Researcher: The starting design is a 63-residue minibinder against the light-independent protochlorophyllide reductase iron-sulfur ATP-binding protein of Heliobacterium modesticaldum.

Target sequence: MIIAVYGKGGVGKSTTTSNLAVAIAKTGRRVLQIGCDPKSDSTFTIAGRMIPTVVEILDKFNYHYESIEPDDLVVQGYAGVCVVETGGPPAGSGCGGYVVGETVKLLEKLDIMRQYDVILFDVLGDVVCGGFATPLQYADLACIVSSNDFDALFAANRICESIVEKNASGYDVKLAGVIGNRCDQVDLLETFTRRIEAPLMGVVPRNEEVRQSRVKGYTLFELEEMGEPVSEMTGEFRKMAAYLLSQPDGVVPNAVGTREMFELFRGEDLPWKGSNGKTAASTPSVP

Starting binder: MRFDEDISEESFPEKFALFAWRLETGNDPSPEALRKFREYLKENYGDYLSDEFTEKLIEYIRR

Co-folded model of the target and the binder:
């Protein structure tokens, strides 16, 4: 089963993907997480360090990829989760999407992905170049990580549009659901997921332990083993892992138009400007 | 050979494009195939290839 995880930069996508990978691996599945981001920090908490990227290994072998073995690229980390970082071009030297797309094709050519029960692509959520869409061509399911705010949900809707386009082009990828991250409130997430007709498959609250896990390089499951009070959060990841392992059919989301996105959250709490009487009359006088 | 060095910005586009060609086709490109590959990359990934880059790619193949 292949799952592509998308989300706007800064929503905690890599942390979410890593904790999900660990939750799945703790059920006894062989899990591979593939970091598809030129920043190459997707796998840091699982590996306990920065790892060499596929691009760096290619350069080491002078691009004689036929001499590369899976063990040159794959690192085993916490809970037995295996990890790969694609890398990206040197700064200013080309399109990151092209480089990511071709390195994913190399992983397929080397038969690496077939050795695992579950593969998670942790993908840069800004689909600027066609190569960042390559994981959607391999995926059975997509997940979207979002916070409870308009900018994150605007990006989530663009990912939904990409899934619709892939299905129209003959690919079978479906949306498994949206994952709320750093959410004290879920009102916008619930409005959005209801409108696109997709599940809100889990909600991870804002928590200092989650912030510390990223800074210190620990997964939530490692913090739990150390006695930190994170069991509510690890419980959410176990629940989401069980949902994905049930192999849901998923949906083609009912992506909304850009103008409709701006209207989706406006009408219920604000009166129409210039409307007669019903809400303007209730505004108290200020001294 | 450059095991301890940063990836060269100057040679990266050429080396990576040749890698991608060999990965997708299983063969070294002929001069005609290089022209077609350049159009493929331009159409799908933008213009990574120049005439100078194409000549360097042919030179790499002959090594």
């Amino acid at each position: 089963m292949i799952i592509a995880v998308y989300g706007k930069g800064g929503v905690g996508k890599s942390t979410t993907t890593s904790n999900l990978a660990v939750a799945i691996a703790k059920t006894g599945r062989r899990v591979l997480q593939i970091g598809c981001d030129p920043k190459s920090d997707s796998t840091f908490t699982i590996a306990g360090r920065m790892i060499p990227t596929v691009v760096e290994i290619l350069d080491k072998f002078n691009y004689h990829y036929e001499s590369i073995e899976p063990d040159d690229l794959v690192v085993q980390g916490y809970a037995g989760v295996c990890v790969v970082e694609t890398g990206g071009p040197p700064a200013g030297s080309g399109c990151g999407g092209y480089v990511v797309g071709e390195t994913v094709k190399l992983l397929e050519k080397l038969d690496i992905m077939r050795q695992y029960d579950v593969i998670l692509f942790d993908v840069l959520g800004d689909v600027v170049c066609g190569g960042f869409a390559t994981p959607l061509q391999y995926a059975d399911l997509a997940c979207i990580v979002s916070s409870n705010d308009f900018d994150a949900l605007f990006a989530a809707n663009r990912i939904c549009e990409s899934i619709v386009e892939k299905n129209a082009s003959g690919y079978d990828v479906k949306l498994a659901g949206v994952i709320g991250n750093r959410c004290d409130q879920v009102d916008l997430l619930e409005t959005f997921t209801r409108r696109i007709e997709a599940p809100l498959m889990g909600v991870v609250p804002r928590n200092e332990e989650v912030r510390q896990s990223r800074v210190k390089g620990y997964t939530l499951f490692e913090l739990e083993e150390m006695g930190e009070p994170v069991s509510e959060m690890t419980g959410e990841f176990r629940k989401m892992a069980a949902y994905l392992l049930s192999q849901p059919d998923g949906v083609v989301p009912n992506a909304v138009g850009t103008r409709e996105m701006f209207e989706l959250f406006r009408g219920e709490d604000l009166p129409w400007k210039g409307s007669n009487g019903k809400t303007a009359a209730s505004t108290p006088s200020v001294p | 050979m450059r095991f301890d060095e940063d990836i060269s910005e100057e040679s990266f586009p050429e080396k990576f494009a040749l890698f991608a060609w060999r990965l997708e086709t299983g063969n070294d490109p002929s001069p005609e195939a290089l022209r077609k590959f350049r159009e493929y990359l331009k159409e799908n990934y933008g213009d990574y290839l120049s005439d100078e880059f194409t000549e360097k790619l042919i030179e790499y193949i002959r090594r």

How does it sit?

Modeller: Its first helix lays Phe12, Phe16, Phe19 and Leu23 across a largely nonpolar target surface that includes Val55, Leu58, Val99 and Leu106. Leu41 and Tyr45, from its second helix, rest against the target's Tyr98. All structures and outcomes here come from computed predictions, not measurements.

Researcher: Would Ser8Phe make the binder better?

Modeller: Probably not; predicted binding looks unchanged. Neither side chain at this loop position keeps a steady contact with the target. The pose shifts, but the added ring finds no partner.

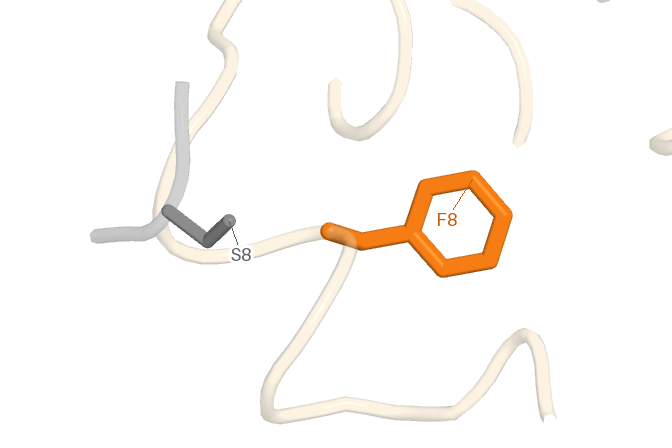
Ser8Phe, with the old binder laid onto the new pose and no target residue near enough to draw; close-ups show old side chains gray, new ones orange and target residues blue. Here and below, any dashes link polar atoms that lie close in one sampled model; the text goes by what most predictions agree on, which may be fewer bonds.

Researcher: Any binding penalty from Ala20Phe?

Modeller: Yes, a penalty is predicted. Ala20, in the first helix, sits against the target's Glu102. With phenylalanine there is no reliable pose, so I can only infer that the ring is too bulky for the space.

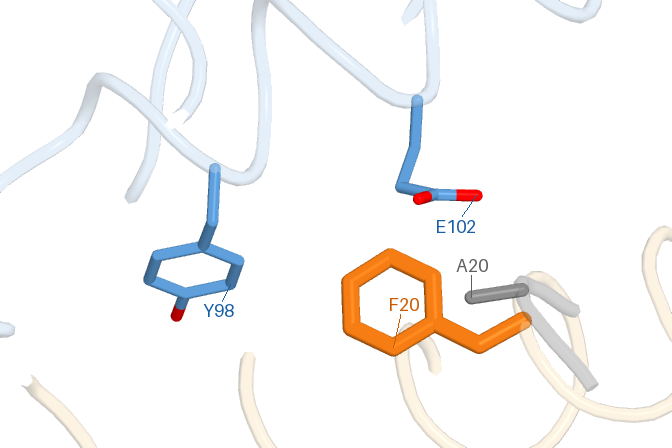
Ala20Phe beside the target's Tyr98 and Glu102.

Researcher: Does Phe16Tyr retain, exceed or fall short of the baseline's binding?

Modeller: It is predicted to retain it. Phe16 lies against the target's Tyr98, Val99, Glu102 and Thr103. Tyrosine keeps most of that packing, reaches target Tyr63, and hydrogen-bonds to Thr103 and the Val99 backbone. The pose shifts, with contacts gained and lost elsewhere, and the changes seem to balance. The baseline keeps phenylalanine.

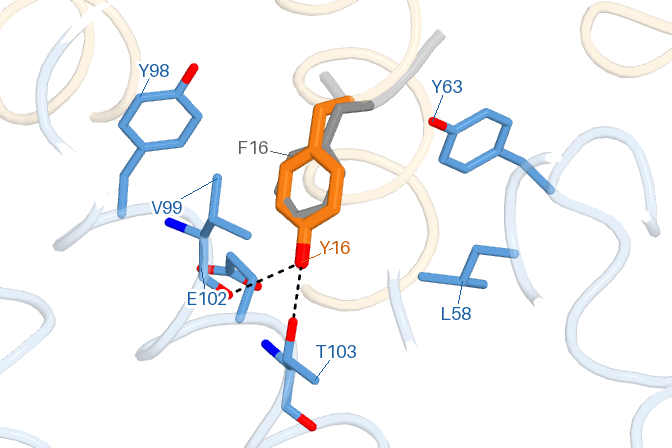
Phe16Tyr among the target's Tyr98, Val99, Glu102 and Thr103.

Researcher: Would Lys15Glu improve the binder?

Modeller: Probably not; it looks worse in the prediction. Lys15, in the first helix, leans on the target's Tyr63, while the glutamate variant has no dependable pose. A negative charge may be unwelcome near the target's Asp59.

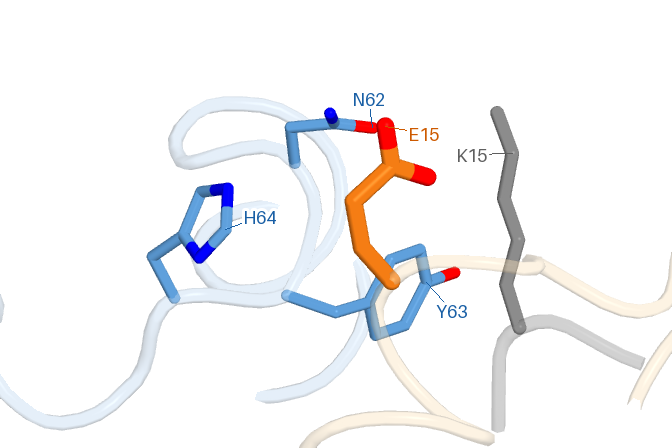
Lys15Glu laid onto the earlier pose, near the target's Asn62, Tyr63 and His64.

Researcher: Is there a binding cost to Phe19Ser?

Modeller: Yes, a large predicted cost. Phe19 nestles among the target's Leu58, Tyr63, Tyr65 and Leu106. With serine, the binder's placement becomes uncertain, presumably because a small polar side chain cannot fill that hydrophobic site.

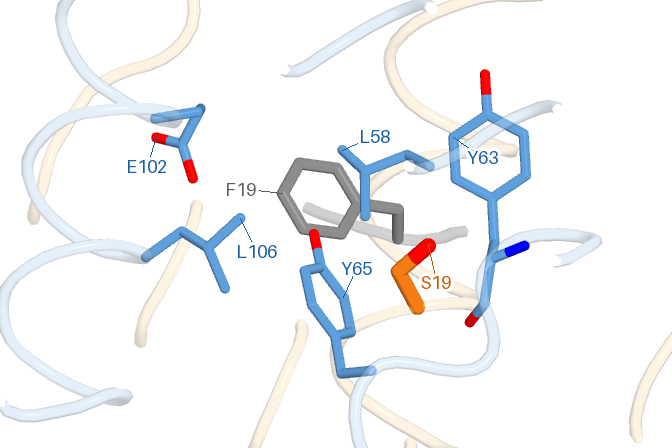
Phe19Ser with the target's Leu58, Tyr63, Tyr65 and Leu106.

Researcher: How does Glu24Asn compare with the baseline's binding?

Modeller: It is predicted to exceed it. Glu24, in the first helix, forms a salt bridge with the target's Lys105 but also sits close to the like-charged Glu102. Neutral asparagine hydrogen-bonds to both, so relief of repulsion probably outweighs the lost bridge. Elsewhere, binder Lys15 gains a salt bridge to target Asp59. This design becomes the baseline.

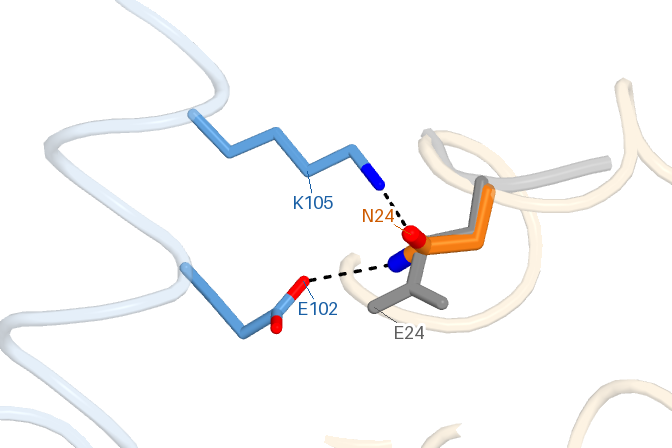
Glu24Asn with the target's Glu102 and Lys105.

Researcher: Would Phe12Val make it better?

Modeller: Probably not; predicted binding is far worse. From the first helix, Phe12 spans the target's Val55, Pro89, Pro90, Ser93 and Val99. Valine reaches only Pro90. It is still hydrophobic, but apparently too short to cover the patch.

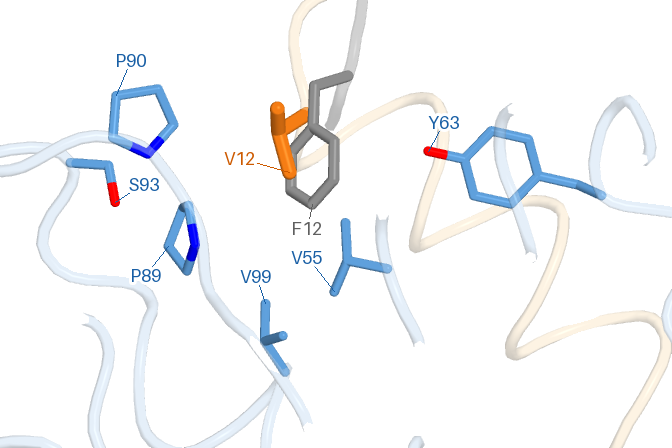
Phe12Val near the target's Val55, Pro89, Pro90, Ser93 and Val99.

Researcher: Any penalty from Ile7Val?

Modeller: None predicted, and no bonus either. In the current baseline, this loop isoleucine touches the target's Tyr63, whereas valine holds no lasting contact. That contact seems to contribute little, and Ile7 stays.

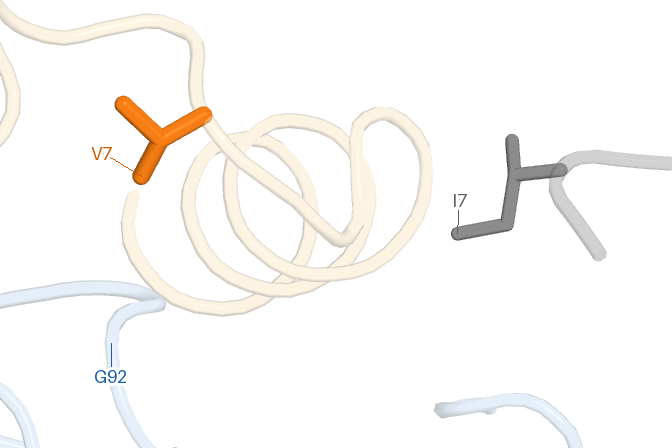
Ile7Val, with the old binder laid onto the new pose, near the target's Gly92.

Researcher: Does Phe12Arg match, beat or fall short of the baseline?

Modeller: Its modelled binding falls short. Arginine only grazes the target's Pro90, giving up the ring's other contacts. The pose shifts and binder Lys15 loses its salt bridge. Taken with valine, this suggests that neither length nor hydrophobicity alone replaces a broad nonpolar ring.

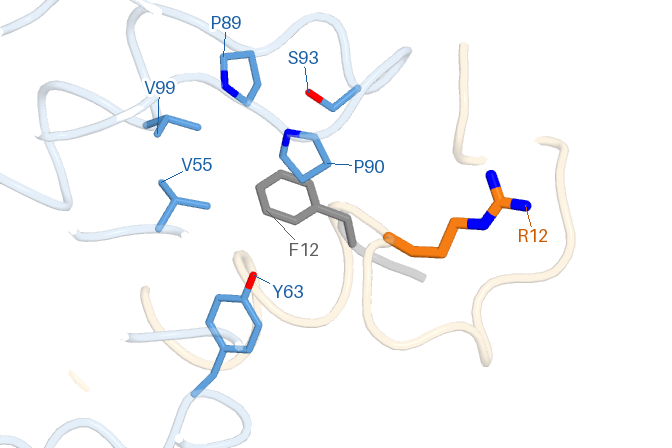
Phe12Arg near the target's Val55, Pro89, Pro90, Ser93 and Val99.

Researcher: Would Asp6Glu help?

Modeller: Probably not; it is predicted to be worse. Neither loop residue touches the target consistently. Binder Phe12 loses contact with target Ser93, while binder Tyr48 gains a hydrogen bond to the target's Cys129 backbone. These contacts don't clearly explain the decline.

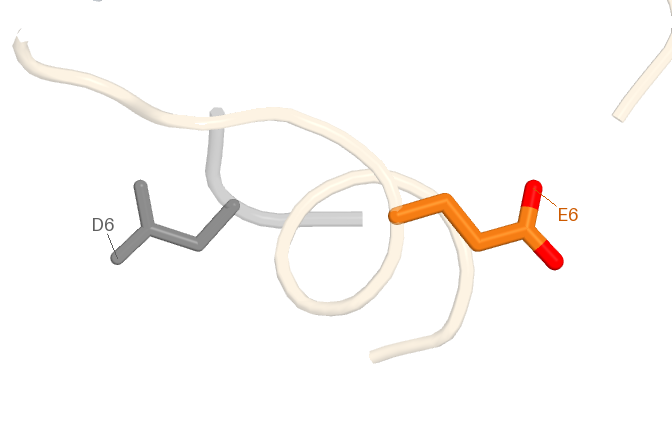
Asp6Glu, with the old binder laid onto the new pose and no target residue near enough to draw.

Researcher: Does Ala20Gly carry a binding penalty?

Modeller: Yes, in the prediction. Alanine rests on the target's Glu102, but glycine only brushes it and Tyr98. The binder's Asn24 and Leu49 also lose packing. Glycine may leave a gap and loosen the helix, so with phenylalanine also worse, a small side chain seems the best fit.

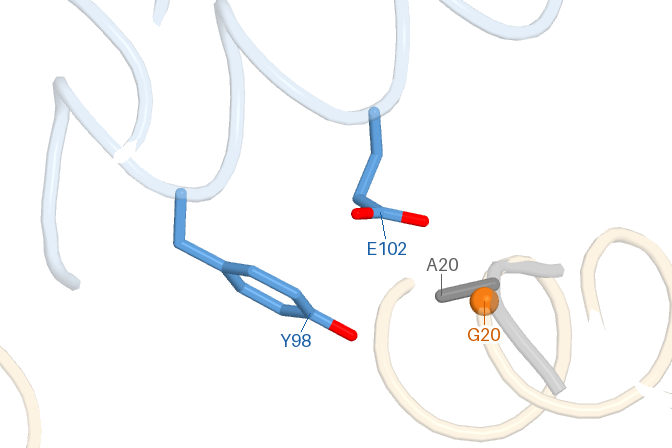
Ala20Gly beside the target's Tyr98 and Glu102.

Researcher: Where does Asn44Gln stand against the baseline?

Modeller: It exceeds it in predicted binding. Both amides hydrogen-bond from the second helix to the target's Gln137, so the direct contact doesn't explain the gain. The longer side chain may let neighbours settle differently: binder Asp47 now bonds to the target's Gly130 backbone and binder Phe53 meets target Cys95, although Phe12 leaves target Ser93. Gln44 joins Asn24 in the baseline.

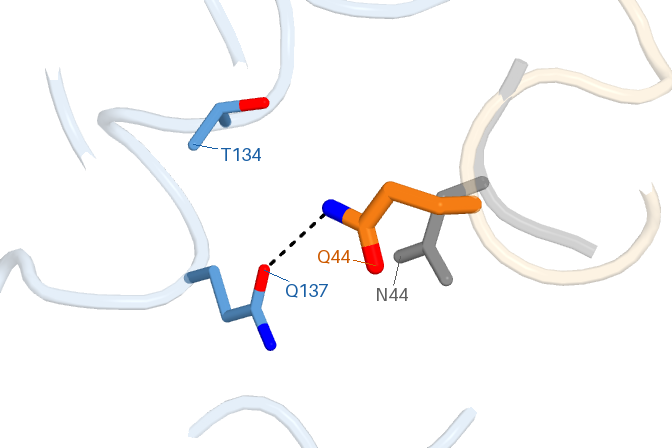
Asn44Gln with the target's Thr134 and Gln137.

Researcher: Would Tyr48Glu make the binder better?

Modeller: Probably yes, according to the prediction. Tyr48, in the loop after the second helix, lies against the target's Cys95, Gly97 and Gly130 and hydrogen-bonds to the Gly96 backbone. Glutamate instead bonds to the backbone of Gly97, Tyr98 and Gly131. The first two lie near the start of a target helix, where exposed NH groups would suit a carboxylate. Binder Ile7 also gains packing, while Lys15 and Arg22 lose salt bridges. The substitution is carried forward.

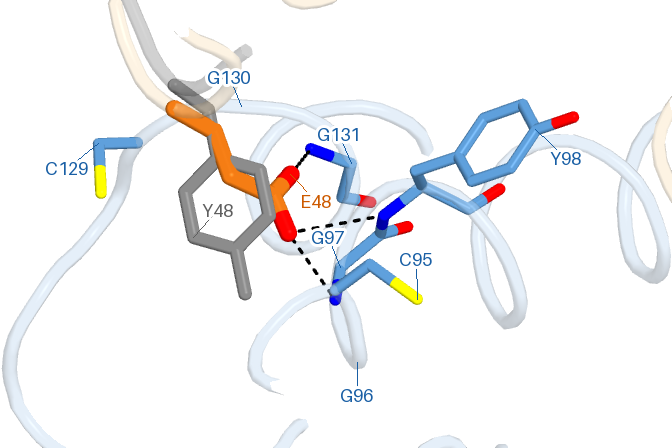
Tyr48Glu among the target's Cys95, Gly96, Gly97, Tyr98, Gly130 and Gly131.

Researcher: Any binding penalty from Phe16Leu?

Modeller: Yes, a large one is predicted. Leucine keeps the target's Tyr98 and Val99 but loses Glu102 and Thr103, and binder Ile7 loses several contacts too. Since tyrosine is tolerated here, the site seems to need an aromatic ring's size and flat shape.

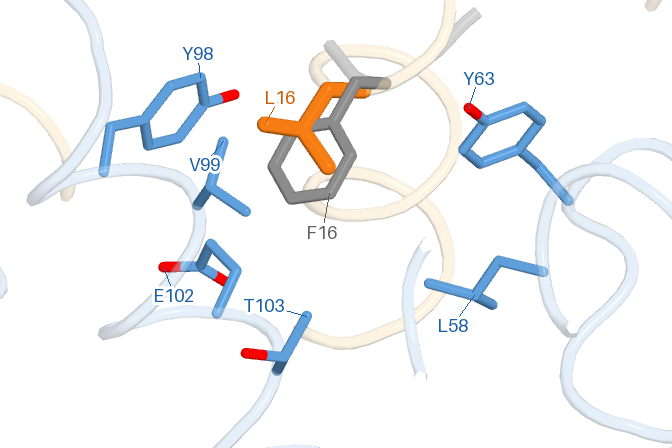
Phe16Leu among the target's Tyr98, Val99, Glu102 and Thr103.

Researcher: Which design is best overall?

Modeller: The one combining Glu24Asn, Asn44Gln and Tyr48Glu. Its predicted binding is far better than the starting design's, and its interface is modelled with confidence.

Final binder: MRFDEDISEESFPEKFALFAWRLNTGNDPSPEALRKFREYLKEQYGDELSDEFTEKLIEYIRR

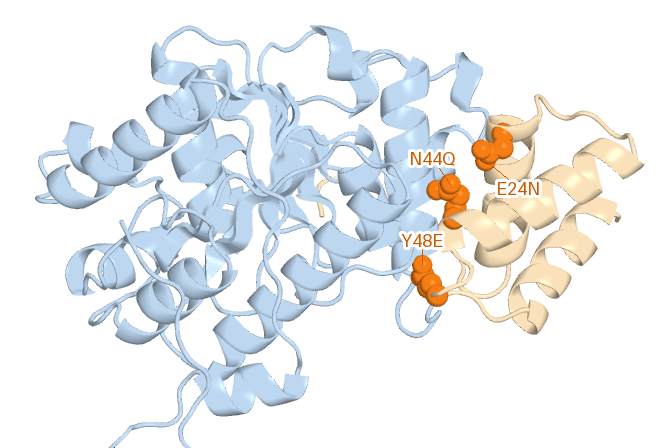
The whole final complex, with the target pale blue, the binder pale orange and side chains that differ from the start as orange spheres.

Researcher: What does this target want from a binder?

Modeller: The predictions favor an aromatic core on the binder's first helix: Phe12 over the target's Val55, Pro89 and Pro90, phenylalanine or tyrosine at 16 against Tyr98 and Val99, and Phe19 among Leu58, Tyr63, Tyr65 and Leu106. The binder's Leu23 and Tyr45 extend that packing, though neither is varied here.

Around the core, they favor alanine at binder position 20, lysine over glutamate at 15, a neutral amide at 24 between the target's Glu102 and Lys105, glutamine at 44 facing target Gln137, and a carboxylate at 48 to meet the target's backbone. The loop substitutions at 6, 7 and 8 bring no predicted gain, and aspartate is preferred to glutamate at 6. Avoid replacing the core rings with smaller or charged side chains, putting a bulky ring or glycine at 20, or placing an acid at 24 beside the target's Glu102.